# Designing a nanobody against a cyclophilin TM1367-like protein

The target is a cyclophilin TM1367-like domain-containing protein from the TACK group.

Target sequence: MPYRVELEFSGGVRAVCVLGDVDELEKLVEKSPFKSEANRWGEEIYFELPVKLGLKGERTLMEVGEVAYWPEGNSLCLFFGPTPMSKGDKPVAYSDVKPLGRVVEGLEKLGKVKDGEEITIRVMKT

Starting nanobody, numbered sequentially: QVQLVESGGGSVQAGGSLRLSCAASGSLSSLYNVGWFRQAPGKEREGVAALSIRNGYTYYANSVKGRFTVSLDNAKNTVYLQMNSLKPEDTALYYCAADSKPRPFNLRPESYKYWGQGTQVTVSA

Computed backbone of the complex, before any changes:
Amino acid sequence: MPYRVELEFSGGVRAVCVLGDVDELEKLVEKSPFKSEANRWGEEIYFELPVKLGLKGERTLMEVGEVAYWPEGNSLCLFFGPTPMSKGDKPVAYSDVKPLGRVVEGLEKLGKVKDGEEITIRVMKT
Amino acid sequence: QVQLVESGGGSVQAGGSLRLSCAASGSLSSLYNVGWFRQAPGKEREGVAALSIRNGYTYYANSVKGRFTVSLDNAKNTVYLQMNSLKPEDTALYYCAADSKPRPFNLRPESYKYWGQGTQVTVSA
């Protein structure tokens, strides 16, 4: 996975994501590091990006640990369990998202992240 | 700028029904979500139900699930809250609110920019 995203939440949680070879992600590397604000929506965290990626959403049904781009909110989304739209244990996005990759470190700690926490984001190509 | 006006409040005995209306001055299509909130005396305002304008999806607080239904009439630019099987603990001032930012619906009052004046619902034992 040619992109790595490191997340530091102000409450002390740290997470790492690995993302696929999607050319538009270079825009995030160019803005790295940047800050954003955590939004909790059930067992999902999303945060607004400093630039639009121009990617289209594809689906709403997600797997635990998936990372996706949400075009409507121009956000990166981390899914770690059910959301308010879920019918069962799998996460369901609010509207179509573009799957990008997965959380590889800190997944079990994401439930401790509170709505409104500041996030420092570092994005690099690997 | 959107103005919201609630109506349909009143007094009813426990087990009864009421339908609240929230009429918008601007087009509802310019909004993202609409929510119903309530505030009983001495309590904080709480979310009751939400409706996504974009996709018609609805969400309910556990305390009203199965009893309340939110719906949209685009032709009348109006959102409804049908309240069935009312209980004394449903007594409150009910507010319609709308969210203009692109975000998932939620039941947090601070996420909503536009608010109506409220309509009183009183449920007697």
């Amino acid at each position: 996975m040619p992109y790595r995203v490191e997340l530091e939440f102000s409450g002390g949680v740290r997470a790492v994501c690995v993302l696929g070879d999607v050319d538009e992600l270079e825009k995030l590397v160019e803005k790295s590091p940047f800050k954003s604000e955590a939004n909790r929506w059930g067992e999902e965290i999303y945060f607004e990006l400093p630039v639009k990626l121009g990617l289209k959403g594809e689906r709403t049904l997600m797997e635990v640990g998936e990372v996706a781009y949400w075009p409507e909110g121009n956000s990166l989304c981390l899914f770690f369990g059910p959301t308010p739209m879920s019918k069962g244990d799998k996460p369901v996005a609010y509207s179509d998202v573009k799957p990008l990759g997965r959380v590889v470190e800190g997944l079990e700690k994401l439930g401790k992240v509170k709505d409104g926490e500041e996030i420092t984001i570092r994005v690099m190509k690997t | 700028q959107v103005q919201l006006v609630e109506s349909g409040g009143g007094s009813v005995q426990a087990g009864g029904s009421l339908r609240l209306s929230c009429a918008a001055s601007g087009s509802l299509s310019s909004l993202y979500n609409v929510g119903w909130f309530r505030q009983a005396p001495g309590k904080e305002r709480e979310g009751v139900a939400a409706l996504s304008i974009r996709n018609g999806y609805t969400y309910y607080a556990n305390s009203v699930k199965g009893r309340f239904t939110v719906s949209l009439d685009n032709a009348k630019n109006t959102v409804y809250l049908q309240m069935n099987s009312l209980k004394p603990e449903d007594t409150a001032l009910y507010y319609c609110a709308a969210d203009s930012k692109p975000r998932p619906f939620n039941l947090r009052p601070e996420s909503y920019k536009y608010w109506g004046q409220g309509t009183q619902v009183t449920v007697s034992a």

All structures and outcomes here are computed predictions, not laboratory measurements.

## Candidate 1

Q: Pro104, in the binder's CDR3 loop, rests against target Trp41, Tyr46, Trp70 and Tyr94. Does Pro104Met do anything to predicted binding?

A: Yes, it strengthens it. Methionine keeps those aromatic neighbors, reaches target Glu44 and makes a backbone hydrogen bond to target Tyr46. Its flexible chain and backbone NH, which proline lacks, probably outweigh packing lost elsewhere at target Glu72 and Met85. This becomes the reference, the design to beat.

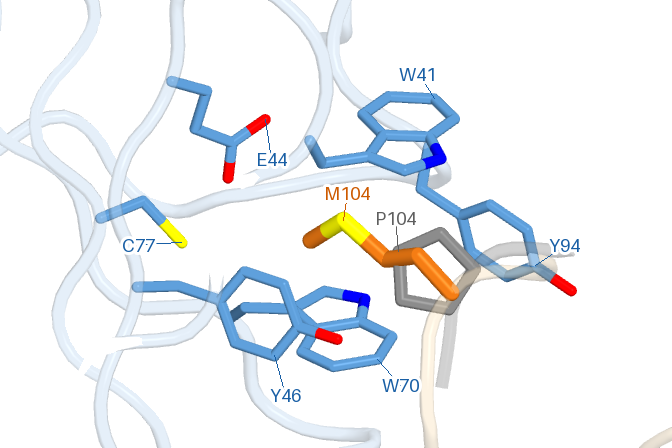
Pro104Met among target Trp41, Tyr46, Trp70 and Tyr94, with the old side chain gray, the new one orange and target residues blue. Each close-up shows one of several predicted models, with close polar atoms joined by dashes; the text counts only contacts that most of the models share.

## Candidate 2

Q: Binder Glu110, in CDR3, has no lasting target contact. Is the Glu110Ser variant predicted to bind more tightly than the reference?

A: Yes, more tightly. Serine also finds no partner. Binder Phe105 regains target Met85 while binder Pro102 leaves target Glu72, a trade that does not clearly explain the gain. The swap is kept.

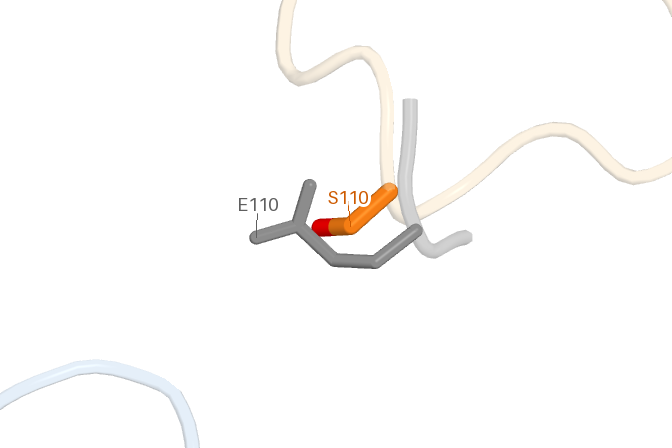
Glu110Ser, with no target residue near enough to draw.

## Candidate 3

Q: Binder Asn106, also in CDR3, lacks a steady target partner. Does Asn106Thr reduce predicted binding?

A: No, it holds about level. Threonine is likewise unengaged, and nearby shifts may cancel out, as when binder Arg108 trades a hydrogen bond with target Arg40's backbone for one with target Asn39. The reference keeps asparagine.

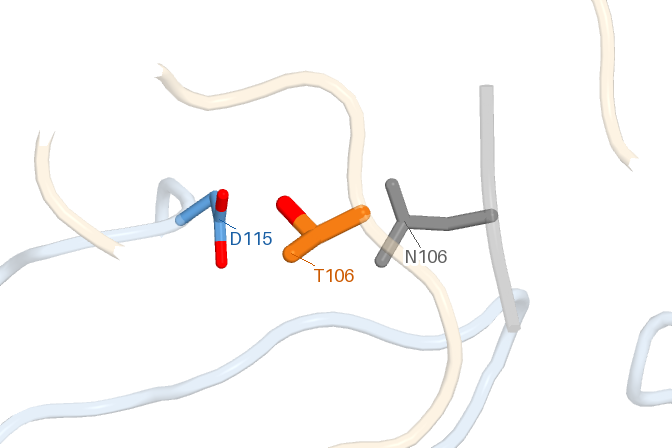
Asn106Thr with target Asp115.

## Candidate 4

Q: Binder Met104 nestles among target Trp41, Glu44, Tyr46, Trp70 and Tyr94. Is predicted binding preserved with Met104Gly?

A: No, it is greatly reduced, and the binder cannot be placed reliably. Glycine presumably leaves the aromatic pocket empty and loosens the loop. Methionine stays.

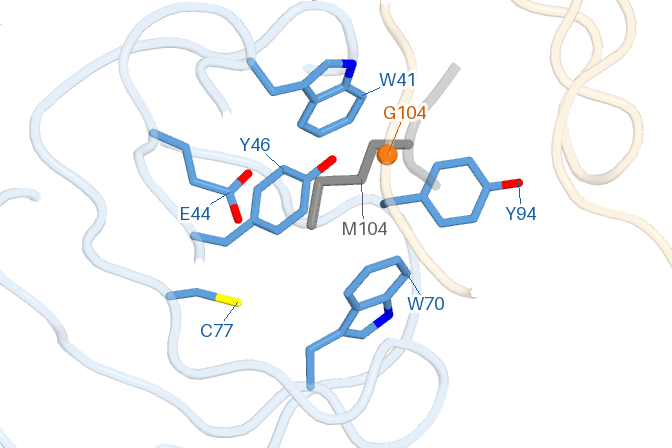
Met104Gly with target Trp41, Tyr46, Trp70 and Tyr94.

## Candidate 5

Q: Binder Tyr59, in CDR2, leans on target Pro84. Is Tyr59Arg a predicted gain, a loss or neutral for binding?

A: A large loss. No trustworthy bound arrangement emerges, so the cause is uncertain, though a flexible, charged chain may be a poor substitute for a ring here. The swap is dropped.

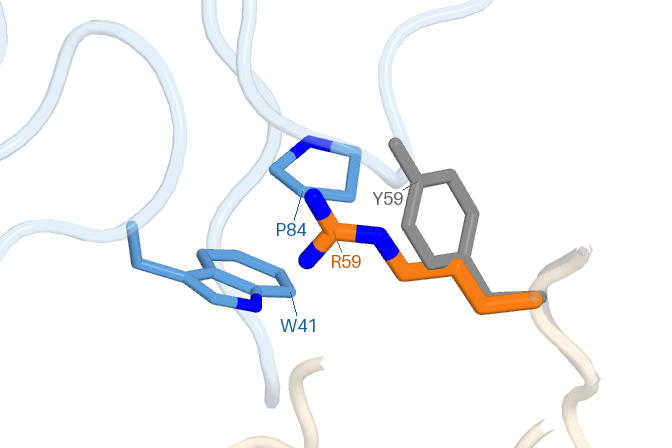
Tyr59Arg overlaid on the reference pose, with target Trp41 and Pro84.

## Candidate 6

Q: Binder Phe105, in CDR3, contacts target Trp41, Met85 and Tyr94. Does Phe105Leu raise, lower or preserve predicted binding?

A: It raises it. Leucine retains a backbone hydrogen bond to target Trp41 but packs only against Tyr94. Binder Pro102 returns to target Glu72, and binder Tyr59 leaves target Pro84, so that contact appears dispensable. A smaller hydrophobic residue may let the loop settle better. This is the new reference.

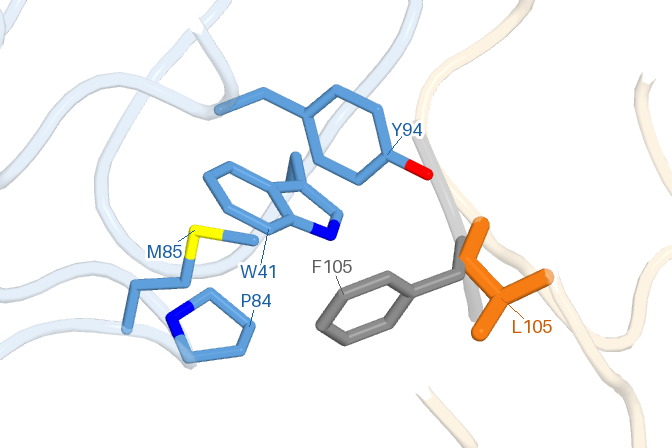
Phe105Leu with target Trp41, Pro84, Met85 and Tyr94.

## Candidate 7

Q: Now beside Leu105, binder Met104 still occupies the target's aromatic pocket. Does Met104Gly change predicted binding in this setting?

A: Yes, it weakens it sharply. Again no dependable complex is found, suggesting that the pocket needs filling with either neighbor. The reference stands.

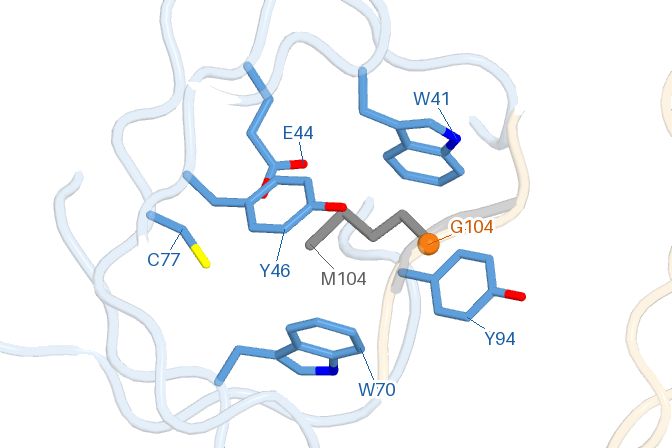
Met104Gly overlaid on the reference pose, with target Trp41, Tyr46, Trp70 and Tyr94.

## Candidate 8

Q: In CDR2, binder Asn55 grazes target Tyr94, and binder Tyr57 lies against target Met85 and Tyr94. Is the variant with Asn55His and Tyr57Arg expected to bind more tightly than the reference?

A: Yes, more tightly. Histidine hydrogen-bonds to target Glu72 and packs against Tyr94. Arginine keeps target Met85 and hydrogen-bonds to Tyr94's backbone, while binder Pro102 picks up target Gly73. The added polar bonds plausibly help, though neither swap can be credited alone. Both carry forward.

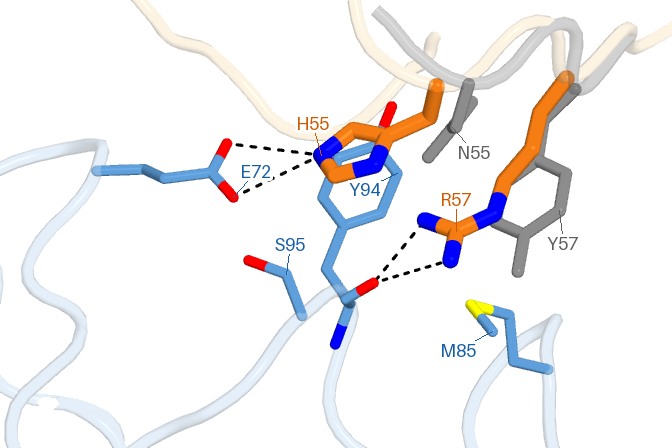
Asn55His and Tyr57Arg with target Glu72, Met85, Tyr94 and Ser95.

## Candidate 9

Q: Binder Tyr32, in CDR1, hydrogen-bonds to target Glu72. Does Tyr32Met reduce predicted binding?

A: Yes, it reduces it. Methionine only brushes that glutamate and has no hydroxyl to offer its carboxylate, which likely explains the loss. Tyrosine stays.

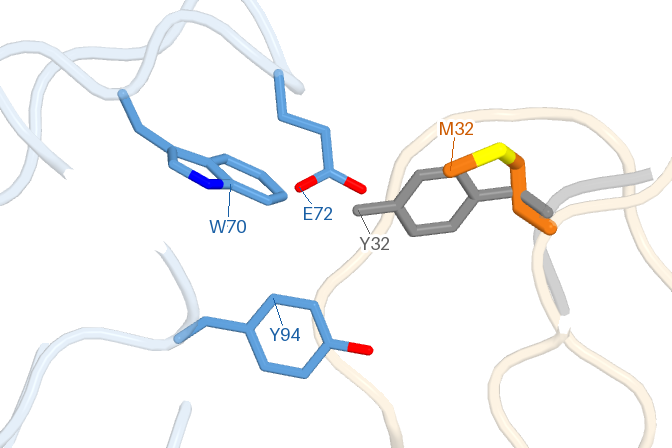
Tyr32Met with target Trp70, Glu72 and Tyr94.

## Candidate 10

Q: Binder Met104 fills the aromatic pocket, while binder Leu105 touches target Tyr94 and bonds to Trp41. Is predicted binding preserved with Met104Trp plus Leu105Tyr?

A: No, it falls steeply. Tryptophan adds contacts with target Cys77, Phe79 and Ala93, tyrosine packs against target Trp41 instead of Tyr94, and both backbone hydrogen bonds survive. The contacts do not explain the drop, although two bulky rings might strain the fit. Neither swap is kept.

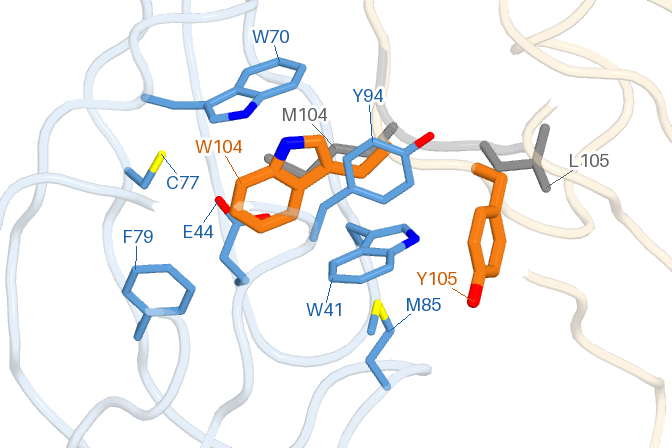
Met104Trp and Leu105Tyr with target Trp41, Trp70, Cys77, Phe79 and Tyr94.

## Candidate 11

Q: Binder Ser52, in CDR2, hydrogen-bonds to target Tyr94. Is Ser52Asn a gain, a loss or neutral for modelled binding?

A: A loss. Asparagine loses the bond and scarcely meets the tyrosine, probably because its longer amide cannot match the geometry of serine's hydroxyl. Serine remains.

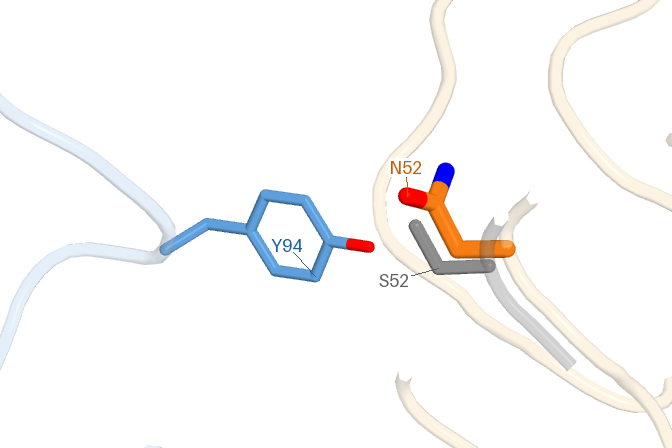
Ser52Asn with target Tyr94.

## Candidate 12

Q: Binder Ser52 bonds to target Tyr94, and binder Met104 spans the pocket to target Glu44. Does Ser52Gly with Met104Val raise, lower or preserve predicted binding?

A: It lowers it greatly. Glycine makes no stable contact, and valine keeps the aromatic neighbors but misses target Glu44. Hydrogen bonds from binder Leu105 and Arg108 to target Trp41 and Arg40 also vanish. A missing hydroxyl and a shorter reach may both contribute. The reference is unchanged.

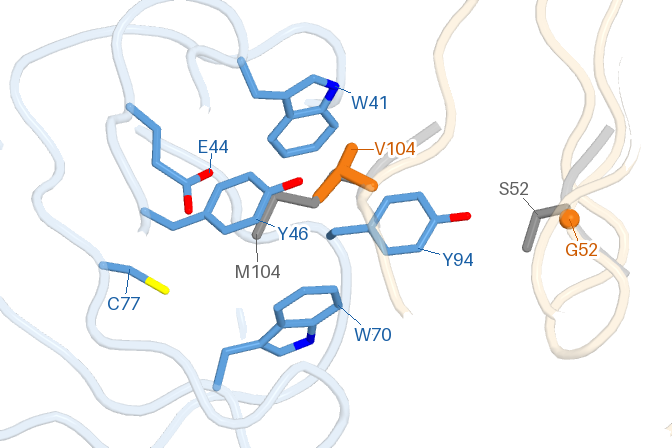
Ser52Gly and Met104Val with target Trp41, Glu44, Tyr46, Trp70 and Tyr94.

## Candidate 13

Q: In CDR3, binder Arg103 skims target Asn39, Tyr46, Trp70 and Tyr94. Binder Arg108 forms a salt bridge with target Asp115 and bonds to target Arg40's backbone. Does Arg103Trp with Arg108Ala reduce predicted binding?

A: Yes, severely. Tryptophan settles against target Asn39 and Tyr46, but alanine holds none of arginine's partners. Losing the charge pair is a plausible cause, though the swaps are not tested separately. Both are discarded.

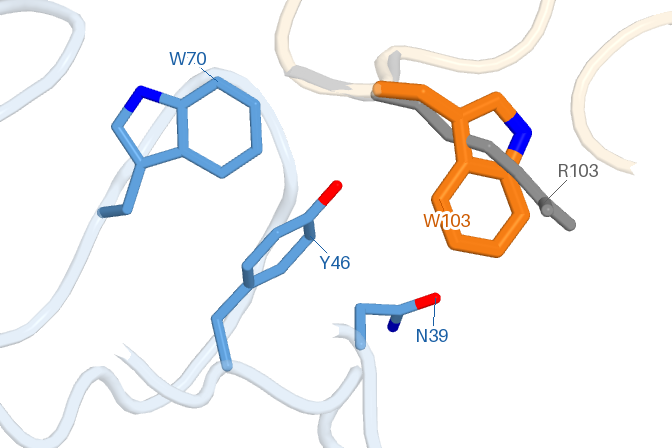
Arg103Trp with target Asn39, Tyr46 and Trp70.

## Candidate 14

Q: Binder Arg57 lies along target Met85 and bonds to target Tyr94's backbone. Is the Arg57Val variant predicted to bind more tightly than the reference?

A: No, less tightly. Valine still meets the methionine, but its side chain cannot donate a hydrogen bond, the likely reason for the decline. Arginine stays.

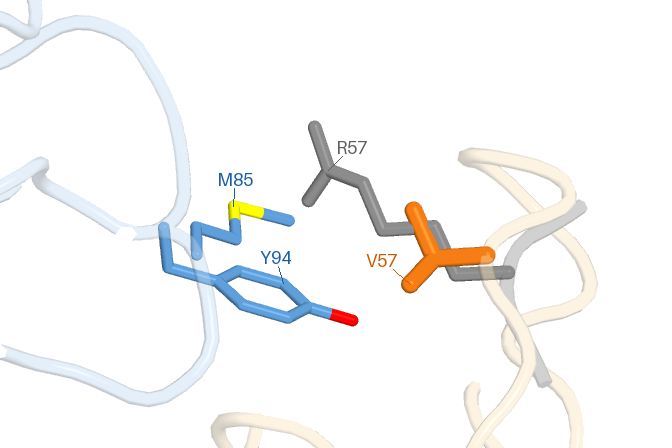
Arg57Val with target Met85 and Tyr94.

## Candidate 15

Q: Binder Arg54, in CDR2, forms a salt bridge with target Glu72, and binder Met104 sits in the pocket, bonded to target Tyr46. Does Arg54Ser with Met104Pro reduce predicted binding?

A: Yes, it reduces it. Serine loses the bridge, proline gives up target Glu44 and the Tyr46 bond, and binder Leu105 loses its bond to target Trp41. Candidate 1 suggests that proline contributes, but serine's share is unknown. Neither is adopted.

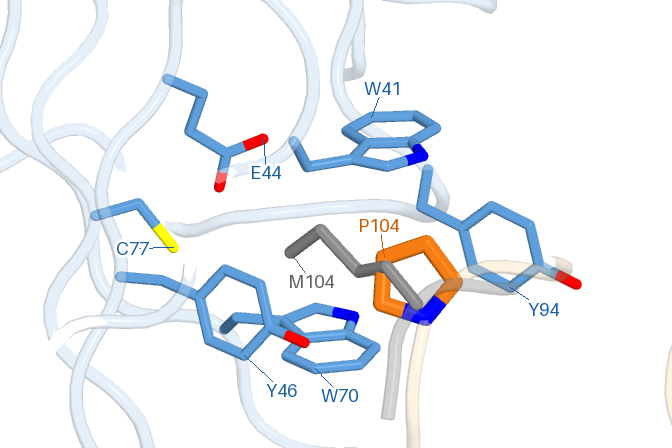
Met104Pro with target Trp41, Glu44, Tyr46, Trp70 and Tyr94.

## What the predictions favor

Candidate 8 is the best design overall, with far better predicted binding than the start. It carries Asn55His, Tyr57Arg, Pro104Met, Phe105Leu and Glu110Ser.

Final sequence: QVQLVESGGGSVQAGGSLRLSCAASGSLSSLYNVGWFRQAPGKEREGVAALSIRHGRTYYANSVKGRFTVSLDNAKNTVYLQMNSLKPEDTALYYCAADSKPRMLNLRPSSYKYWGQGTQVTVSA

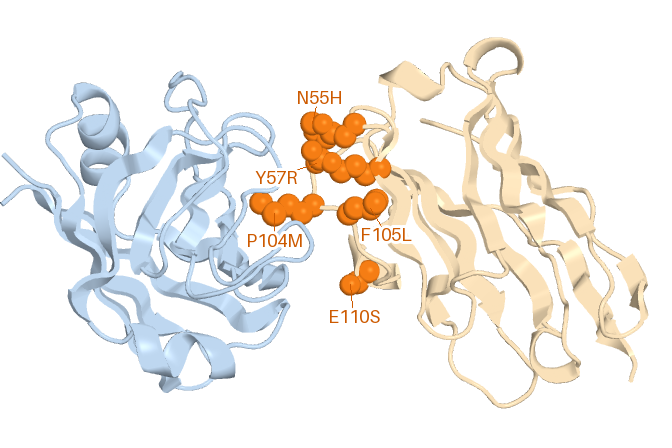
The final complex, with the target pale blue, the binder pale orange and side chains changed from the start as orange spheres.

In CDR3, the predictions favor a long, flexible hydrophobic residue at binder position 104, filling the target's aromatic pocket with its backbone free to bond to target Tyr46. They prefer leucine to phenylalanine at 105 and, for unclear reasons, serine to glutamate at 110. Binder Arg108 appears worth keeping opposite target Asp115.

Around target Glu72 and Tyr94, they favor hydrogen-bonding side chains: binder Tyr32, Ser52 and Arg57, with Arg54 and His55 supported only by paired swaps. They disfavor removing those bonds, placing glycine or proline at binder position 104, putting arginine at 59, or combining tryptophan at 104 with tyrosine at 105.